Scientist: The target is cyclohexadienyl dehydrogenase from Brotomerdimonas butyrica: MPAGFENISITTAEKHDKIIAFTSQLAHVVSNAYVKSPVVLNHKGFSAGSYQDLTRVAWLNPDMWADLFLENKDNLLFELDMIINSLNEYKKAIEKDDRPFLVSLLNDGRKRKKEIDGQNKPIPKCN
The starting nanobody, numbered sequentially along its chain, is: DVQLVESGGGLVQPGGSLRLSCAASESIADIYAMAWYRQGPGEQRELVAVIRIDGSTNYADSVKGRFTISRDNAKNMVYLLMSNLRPEDTAVYYCNRNPMYPWGQGTQVTVSS

Here is the predicted structure of the unmutated complex.
């Protein structure tokens, strides 16, 4: 085998498992949870594109996804903890009518999204 | 923004114990999960322990049975009780609620015979 293949390791699989916990598994959990809103059956005809985007993967195979979630349990739990932390910050800001804090939270998300979109470009390795 | 200050580190012999403290500048009572991380020499930062608002916890395999995370919401404190310390536990320890937020200076734990 070429010498480059000996550097493919458990580390690559571990990074993949962390990435899919966020990009796929968390998205499925959130989408499935989102459709449990009490008003979901009353909204027909009023929904925006954002509703369609957030619910796109809510129709999932429960047995398959349960197996996938439990196989990657620790990574998925980390992502669940992080999103719940974030959602509680928005909830707290809204409960207290704390506009400056709410604006700050929204700006943080906006900046993070810009940073994520920039990562599609090659990033020099830092040593 | 919540400021987090870690303390309680030091030099300890193998088998010894330390209690790390994380003092928050604002209430942590509504923060769902708080965590301890560590970064050894030349290593990437790794998750050590998580404690959630309902008291449930999760630990890295390397520290299970030796470390205990706890939180005192009234004092705005998170703790890490470390027992049966090993040389490989040598690291700078940090607390944070989410890695996207700024890290504190951390507290150095050195386990050396």
């Amino acid at each position: 085998m070429p010498a480059g293949f000996e550097n493919i390791s458990i580390t690559t699989a571990e990074k993949h498992d962390k990435i899919i916990a966020f990009t796929s598994q968390l998205a499925h959990v959130v989408s499935n949870a989102y459709v449990k809103s009490p008003v979901v059956l009353n909204h027909k005809g009023f929904s925006a594109g954002s509703y369609q985007d957030l619910t796109r993967v809510a129709w999932l195979n429960p047995d398959m996804w349960a197996d996938l979630f439990l196989e990657n349990k620790d990574n998925l739990l980390f992502e669940l903890d992080m999103i719940i932390n974030s959602l509680n910050e928005y909830k707290k800001a809204i409960e207290k009518d704390d506009r400056p804090f709410l604006v700050s939270l929204l700006n943080d998300g906006r900046k993070r999204k810009k940073e994520i979109d920039g990562q599609n470009k090659p990033i020099p390795k830092c040593n | 923004d919540v400021q987090l200050v870690e303390s309680g580190g030091g030099l300890v012999q193998p088998g010894g114990s330390l209690r790390l403290s994380c003092a928050a500048s604002e209430s942590i009572a509504d923060i769902y999960a708080m965590a301890w991380y560590r970064q050894g020499p030349g290593e990437q930062r790794e998750l050590v322990a998580v404690i959630r608002i309902d008291g449930s916890t999760n630990y890295a395999d390397s520290v299970k049975g030796r470390f205990t995370i706890s939180r005192d919401n009234a004092k705005n404190m998170v703790y890490l009780l470390m027992s049966n310390l090993r040389p490989e536990d040598t690291a700078v320890y940090y607390c944070n609620r989410n890695p996207m937020y700024p890290w504190g200076q951390g507290t150095q734990v050195t386990v050396s015979s």

Colleague: Nothing here is measured in a lab; the structures are computed, and each effect is judged from how a prediction rates the interface.

Scientist: What happens with A33S in the binder's CDR1 and Y101F in CDR3?

Colleague: The mutant ranks lower than the starting design. Ser33 keeps alanine's packing on target Asp81 and its backbone hydrogen bond to target Asn85, and adds a further bond to Asn85. Phe101 rests against target Glu89 but lacks the hydroxyl with which tyrosine bonded to it. Leaving that carboxylate without its partner may be the cost, though the mutations are not tested separately.

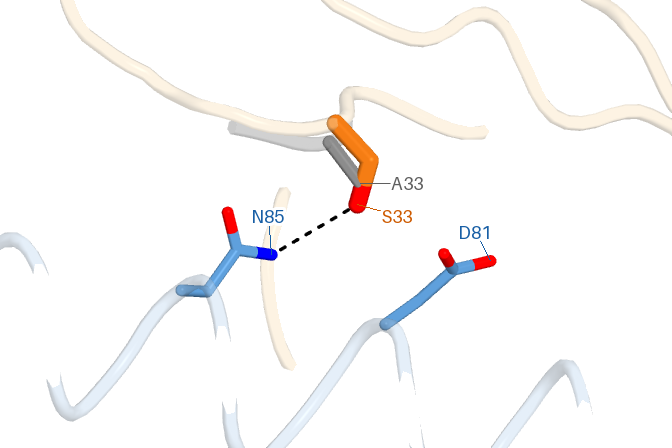
A33S beside target Asp81 and Asn85, with the old side chain gray, the new one orange and target residues blue. Here and below, any dashes link polar atoms that lie close in one sampled model; the description keeps to bonds found in a majority of the models.

Scientist: And M100L, in CDR3?

Colleague: It ranks about level, so the starting design remains the baseline. Leucine packs against target Arg112 as methionine does, suggesting that either hydrophobic side chain can cover that surface.

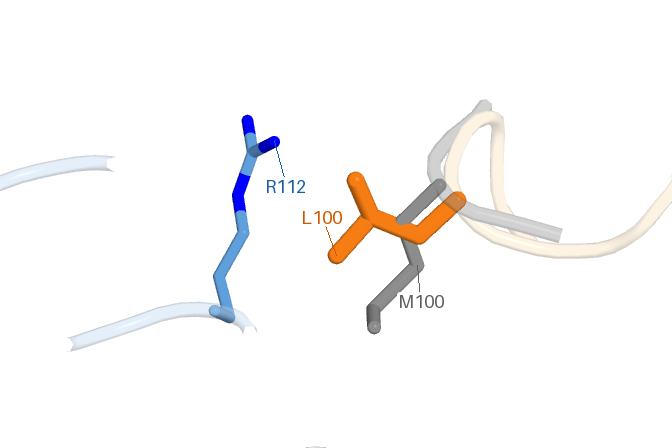
M100L with target Arg112.

Scientist: How about Y32W in CDR1 with R52I in CDR2?

Colleague: The pair is strongly disfavored by the calculation, and no reliable complex emerges. In the baseline, Tyr32 lies against target Asp81, Ile84 and Asn85, while Arg52 forms a salt bridge with Asp81. Isoleucine cannot supply that charge, and tryptophan may be too bulky. Either could be responsible.

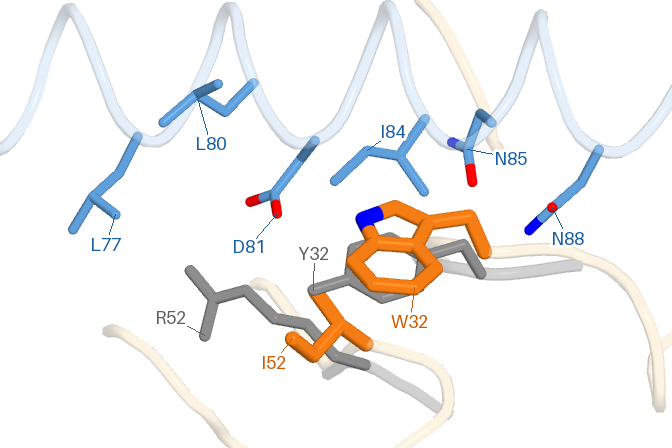
Y32W and R52I overlaid on the baseline pose, near target Asp81, Ile84 and Asn85.

Scientist: What do M100Y and Y101S do together in CDR3?

Colleague: They are expected to reduce affinity. Position 100 trades its packing on target Arg112 for a hydrogen bond to target Ser86. Ser101 makes no lasting contact, presumably being too short to reach target Glu89. Binder Leu47 and Pro99 gain packing on target Phe78 and Met82, respectively, but that evidently does not compensate.

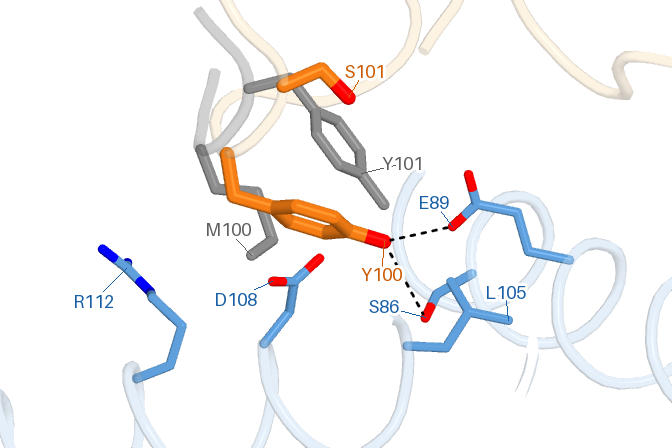
M100Y and Y101S with target Ser86, Glu89 and Arg112.

Scientist: Suppose CDR1 takes A33E and CDR3 takes Y101R?

Colleague: That is predicted to impair binding severely, and the placement of the nanobody becomes uncertain. Ala33 packs on target Asp81, so glutamate there would probably bring like charges together. Arginine could in principle pair with target Glu89 in place of tyrosine's hydrogen bond, but its own effect cannot be read from this mutant.

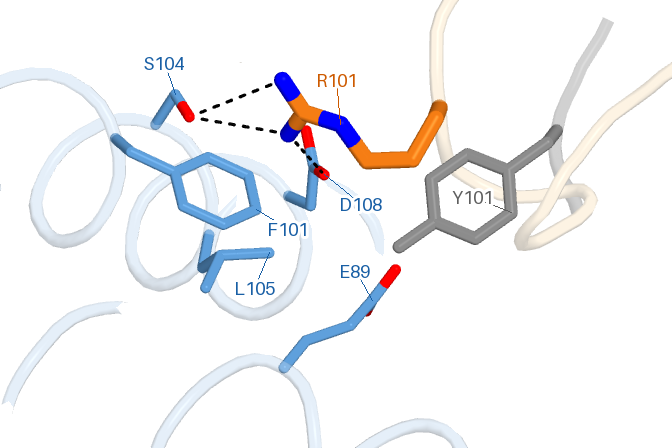
Y101R near target Glu89, Leu105 and Asp108.

Scientist: What about A33Y alone?

Colleague: The calculation disfavors it. Tyr33 spreads across target Asp81, Met82 and Asn85, but the backbone bonds from binder positions 32 and 33 to Asn85 disappear, as does binder Asn98's packing on Met82. Tyr32 bonds to Asp81 instead. The ring seems to displace its neighbors, whereas a small residue lets the loop sit close to the helix.

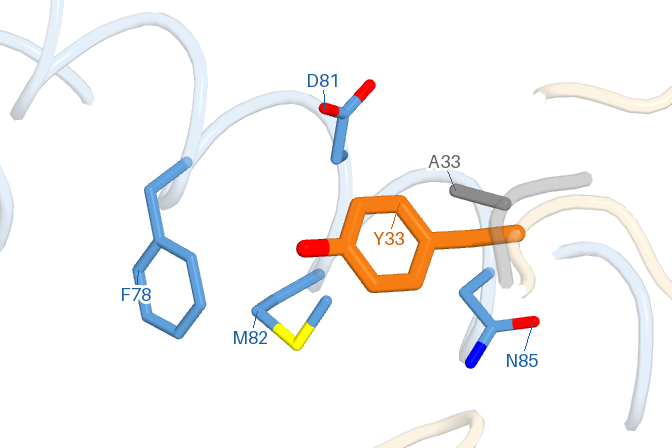
A33Y with target Phe78, Asp81, Met82 and Asn85.

Scientist: How does P99K fare in CDR3?

Colleague: It ranks far lower, with no dependable binding arrangement. Pro99 packs against target Phe78. Lysine would put a charge beside that hydrophobic ring and remove proline's restraint on the loop, and both could matter.

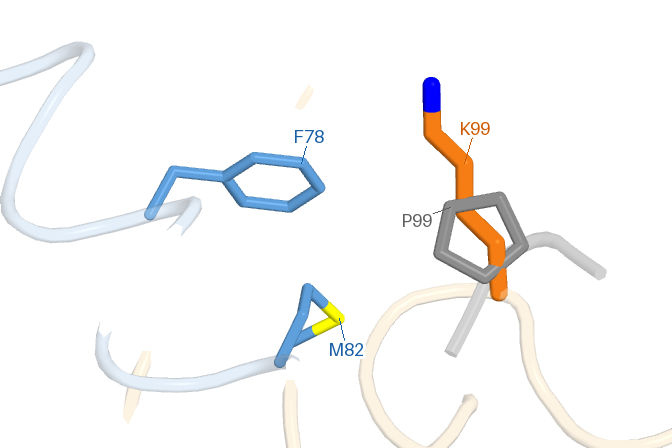
P99K overlaid on the baseline pose, near target Phe78 and Met82.

Scientist: And N58L in CDR2 combined with Y101K in CDR3?

Colleague: This mutant is expected to enhance affinity and becomes the baseline. Asn58 only grazes target Asp74, whereas leucine packs on both Asp74 and Phe78. Lys101 replaces the hydrogen bond to target Glu89 with a salt bridge. Elsewhere, binder Leu47 meets Phe78, binder Lys64 pairs with Asp74, and binder Asn98 bonds to target Ser86, although Tyr32 loses its packing on target Asn85. Hydrophobic cover and charge pairing both plausibly help, but their shares are unknown.

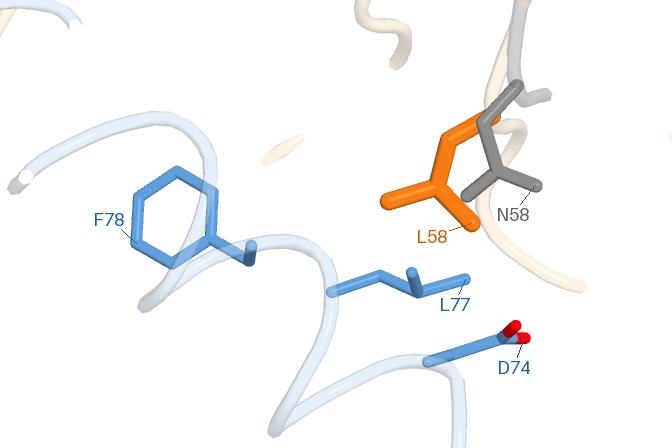
N58L with target Asp74, Leu77 and Phe78.

Scientist: With those carried forward, what about I31P in CDR1 and R97H in CDR3?

Colleague: Binding is predicted to be greatly impaired, and the complex cannot be modelled with confidence. Ile31 only brushes target Asn85, but proline could distort its loop. Arg97 makes a backbone hydrogen bond to Asn85 and a salt bridge to target Glu89, and the shorter, mostly neutral histidine is unlikely to keep that bridge. The two effects cannot be separated.

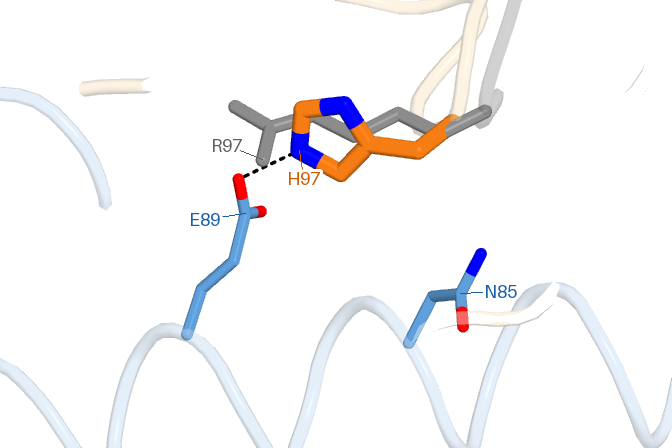
R97H near target Asn85 and Glu89.

Scientist: What if A33S is paired with L58F in CDR2?

Colleague: The ranking is essentially unchanged, so the baseline stays. Ser33 again adds a hydrogen bond to target Asn85. Phe58 keeps contact with target Asp74 but not Phe78, and binder Tyr37 also leaves Phe78. Around Asp74, the salt bridge from binder Lys64 goes, but so does the close approach of like-charged binder Asp61. The gains and losses may cancel.

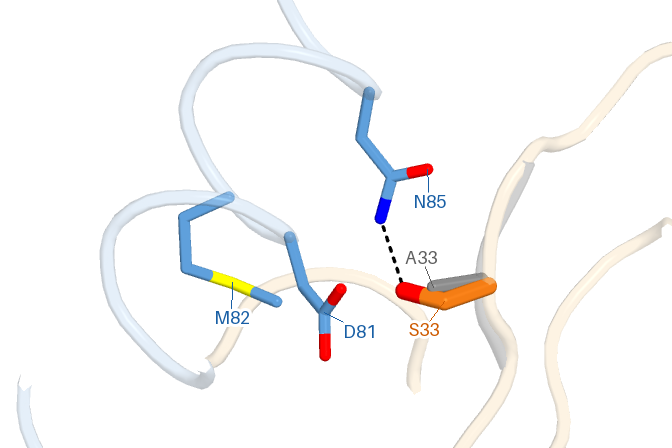
A33S with target Asp81, Met82 and Asn85.

Scientist: Does I31V in CDR1 change anything?

Colleague: Yes, it ranks lower. Valine, like isoleucine, makes only glancing contact with target Asn85, so the contacts do not explain the drop.

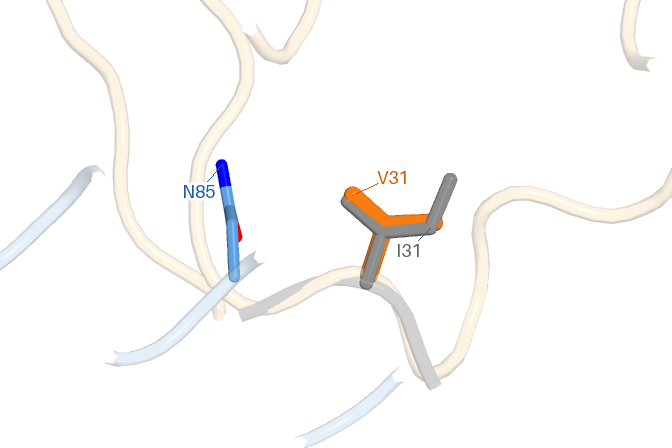
I31V with target Asn85.

Scientist: What is the prediction for N98E in CDR3?

Colleague: A large reduction in affinity is expected, with no trustworthy pose. Asn98 packs on target Met82 and hydrogen-bonds to target Ser86. Glutamate is longer, cannot donate a side-chain hydrogen bond, and brings negative charge toward an already acidic helix. A compact, neutral amide probably fits better.

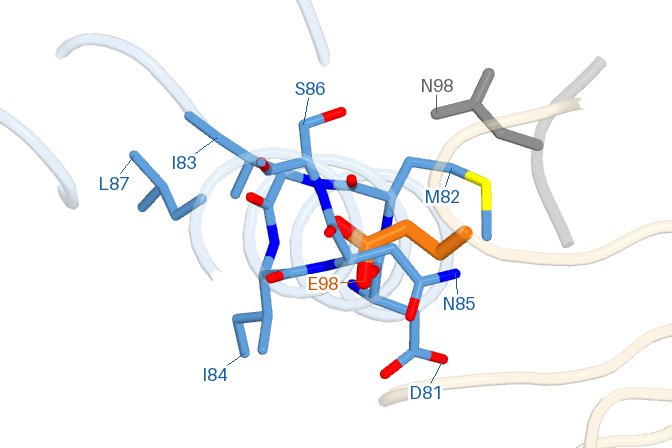
N98E overlaid on the baseline pose, near target Met82, Asn85 and Ser86.

Scientist: And Y32T in CDR1?

Colleague: It is heavily disfavored by the calculation, which finds no convincing placement. Tyr32 covers target Asp81 and Ile84 while its backbone bonds to target Asn85. Threonine has the same backbone groups but much less surface, so this single mutation suggests that the ring's packing matters.

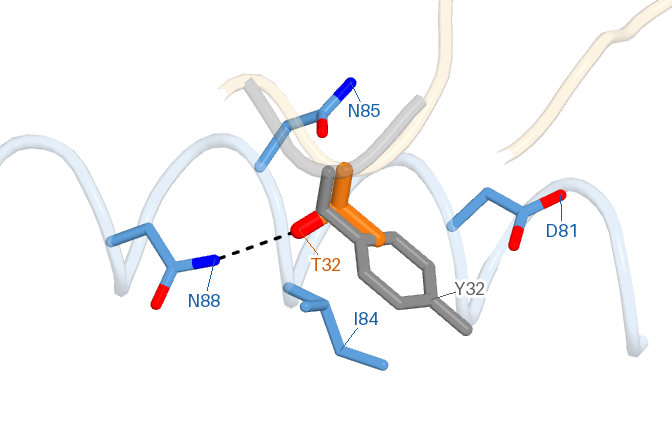
Y32T near target Asp81, Ile84, Asn85 and Asn88.

Scientist: How about V50N in CDR2?

Colleague: The mutation is predicted to impair binding. Val50 lightly touches target Phe78 and Asp81. Asparagine forms a hydrogen bond to Asp81, and binder Tyr32 regains packing on target Asn85. Those gains do not explain the result, but burying a polar amide beside Phe78 may cost more than they return.

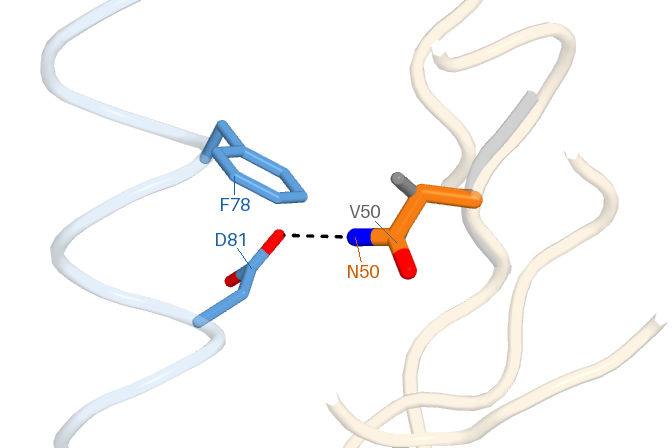
V50N with target Phe78 and Asp81.

Scientist: What does P99V do in CDR3?

Colleague: This mutant ranks much lower and has no well-defined pose. In this baseline, Pro99 only skims target Phe78 and Met82. Since both hydrophobic valine and charged lysine are disfavored here, proline's likely contribution is to shape the loop.

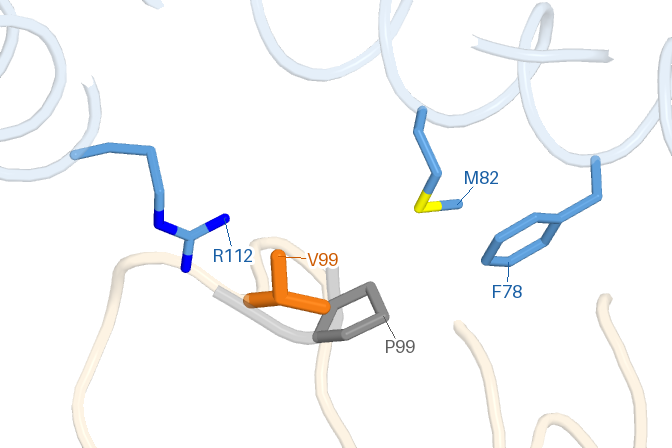
P99V near target Phe78, Met82 and Arg112.

Scientist: And the neighboring M100A?

Colleague: Affinity is expected to fall sharply. Alanine still touches target Arg112, as methionine does, so a change of partner is not the explanation. Given that leucine is tolerated, I infer that a methyl group covers too little surface.

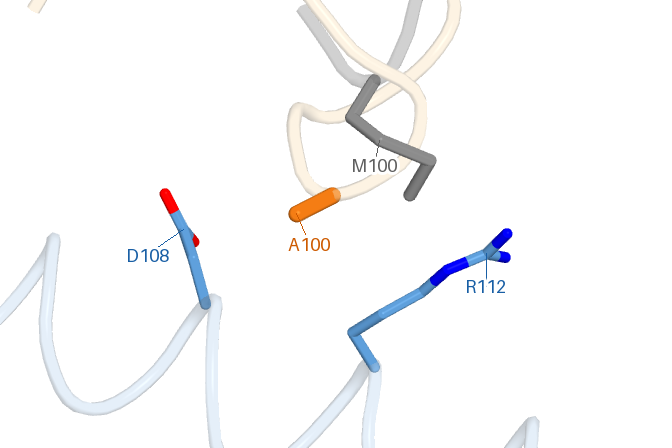
M100A with target Asp108 and Arg112.

Scientist: What about Y32R in CDR1 alongside R97M in CDR3?

Colleague: The calculation strongly disfavors them and leaves the binding geometry unresolved. Arg32 removes the ring that lies on target Asp81 and Ile84, while neutral Met97 cannot form the salt bridge to target Glu89. Changing Tyr32 alone is already costly with threonine, so this does not establish how much Arg97 contributes.

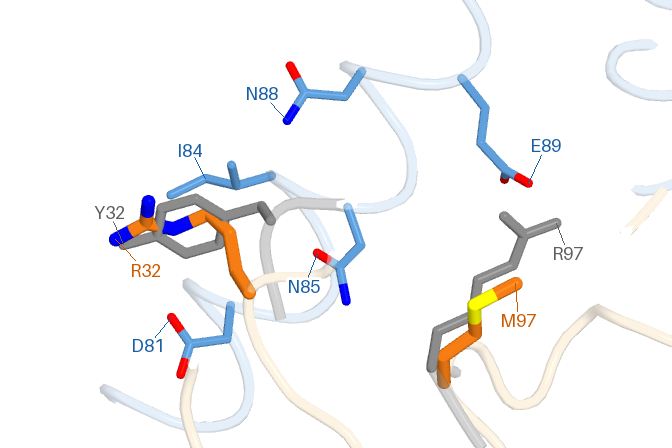
Y32R and R97M near target Asp81, Ile84, Asn85 and Glu89.

Scientist: And M100Y by itself in CDR3?

Colleague: It is predicted to improve binding and becomes the baseline. Tyr100 packs on target Asp108, whereas methionine packs on Arg112. Binder Asn98 gains a hydrogen bond to target Asn85 as Arg97 loses its backbone bond there. The broad ring may fit this surface better. The earlier mutant containing M100Y has Ser101 and Asn58, so its lower ranking may reflect those surroundings, particularly the missing link from position 101 to target Glu89.

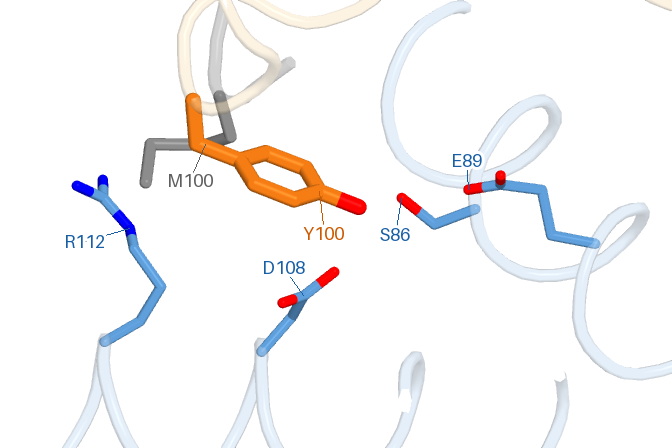
M100Y with target Ser86, Glu89, Asp108 and Arg112.

Scientist: Which design comes out best overall?

Colleague: The one carrying N58L, M100Y and Y101K. It ranks far higher than the start, though its interface is predicted with only moderate confidence. Its sequence is: DVQLVESGGGLVQPGGSLRLSCAASESIADIYAMAWYRQGPGEQRELVAVIRIDGSTLYADSVKGRFTISRDNAKNMVYLLMSNLRPEDTAVYYCNRNPYKPWGQGTQVTVSS

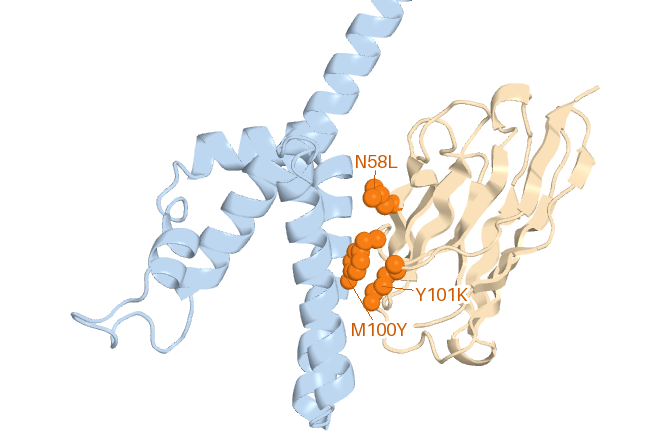
The final complex, with the target pale blue, the binder pale orange and side chains that differ from the start as orange spheres.

Scientist: So what does this target want from a binder?

Colleague: The predictions favor hydrophobic packing around target Phe78, supplied by binder Tyr37, Leu47, Val50 and Leu58, with positive charges facing the nearby acids. Binder Lys64 pairs with target Asp74, Arg52 with Asp81, and Arg97 and Lys101 with Glu89, although none of those pairings is tested in isolation.

Along the same target helix, they favor tyrosine at binder position 32 over Asp81 and Ile84, a small residue at 33 that preserves the backbone bonds to Asn85, and asparagine at 98 against Met82, Asn85 and Ser86. Binder Ile31 and Pro99 are best kept despite their light contacts. Position 100 appears to need a sizeable side chain, with tyrosine against target Asp108 ranking highest.

They argue against adding negative charge near the acidic helix, putting bulk at binder position 33 or a polar amide at 50, shrinking 32 or 100, and leaving target Glu89 with less polar support. An extra hydrogen bond does not by itself make a mutant rank higher.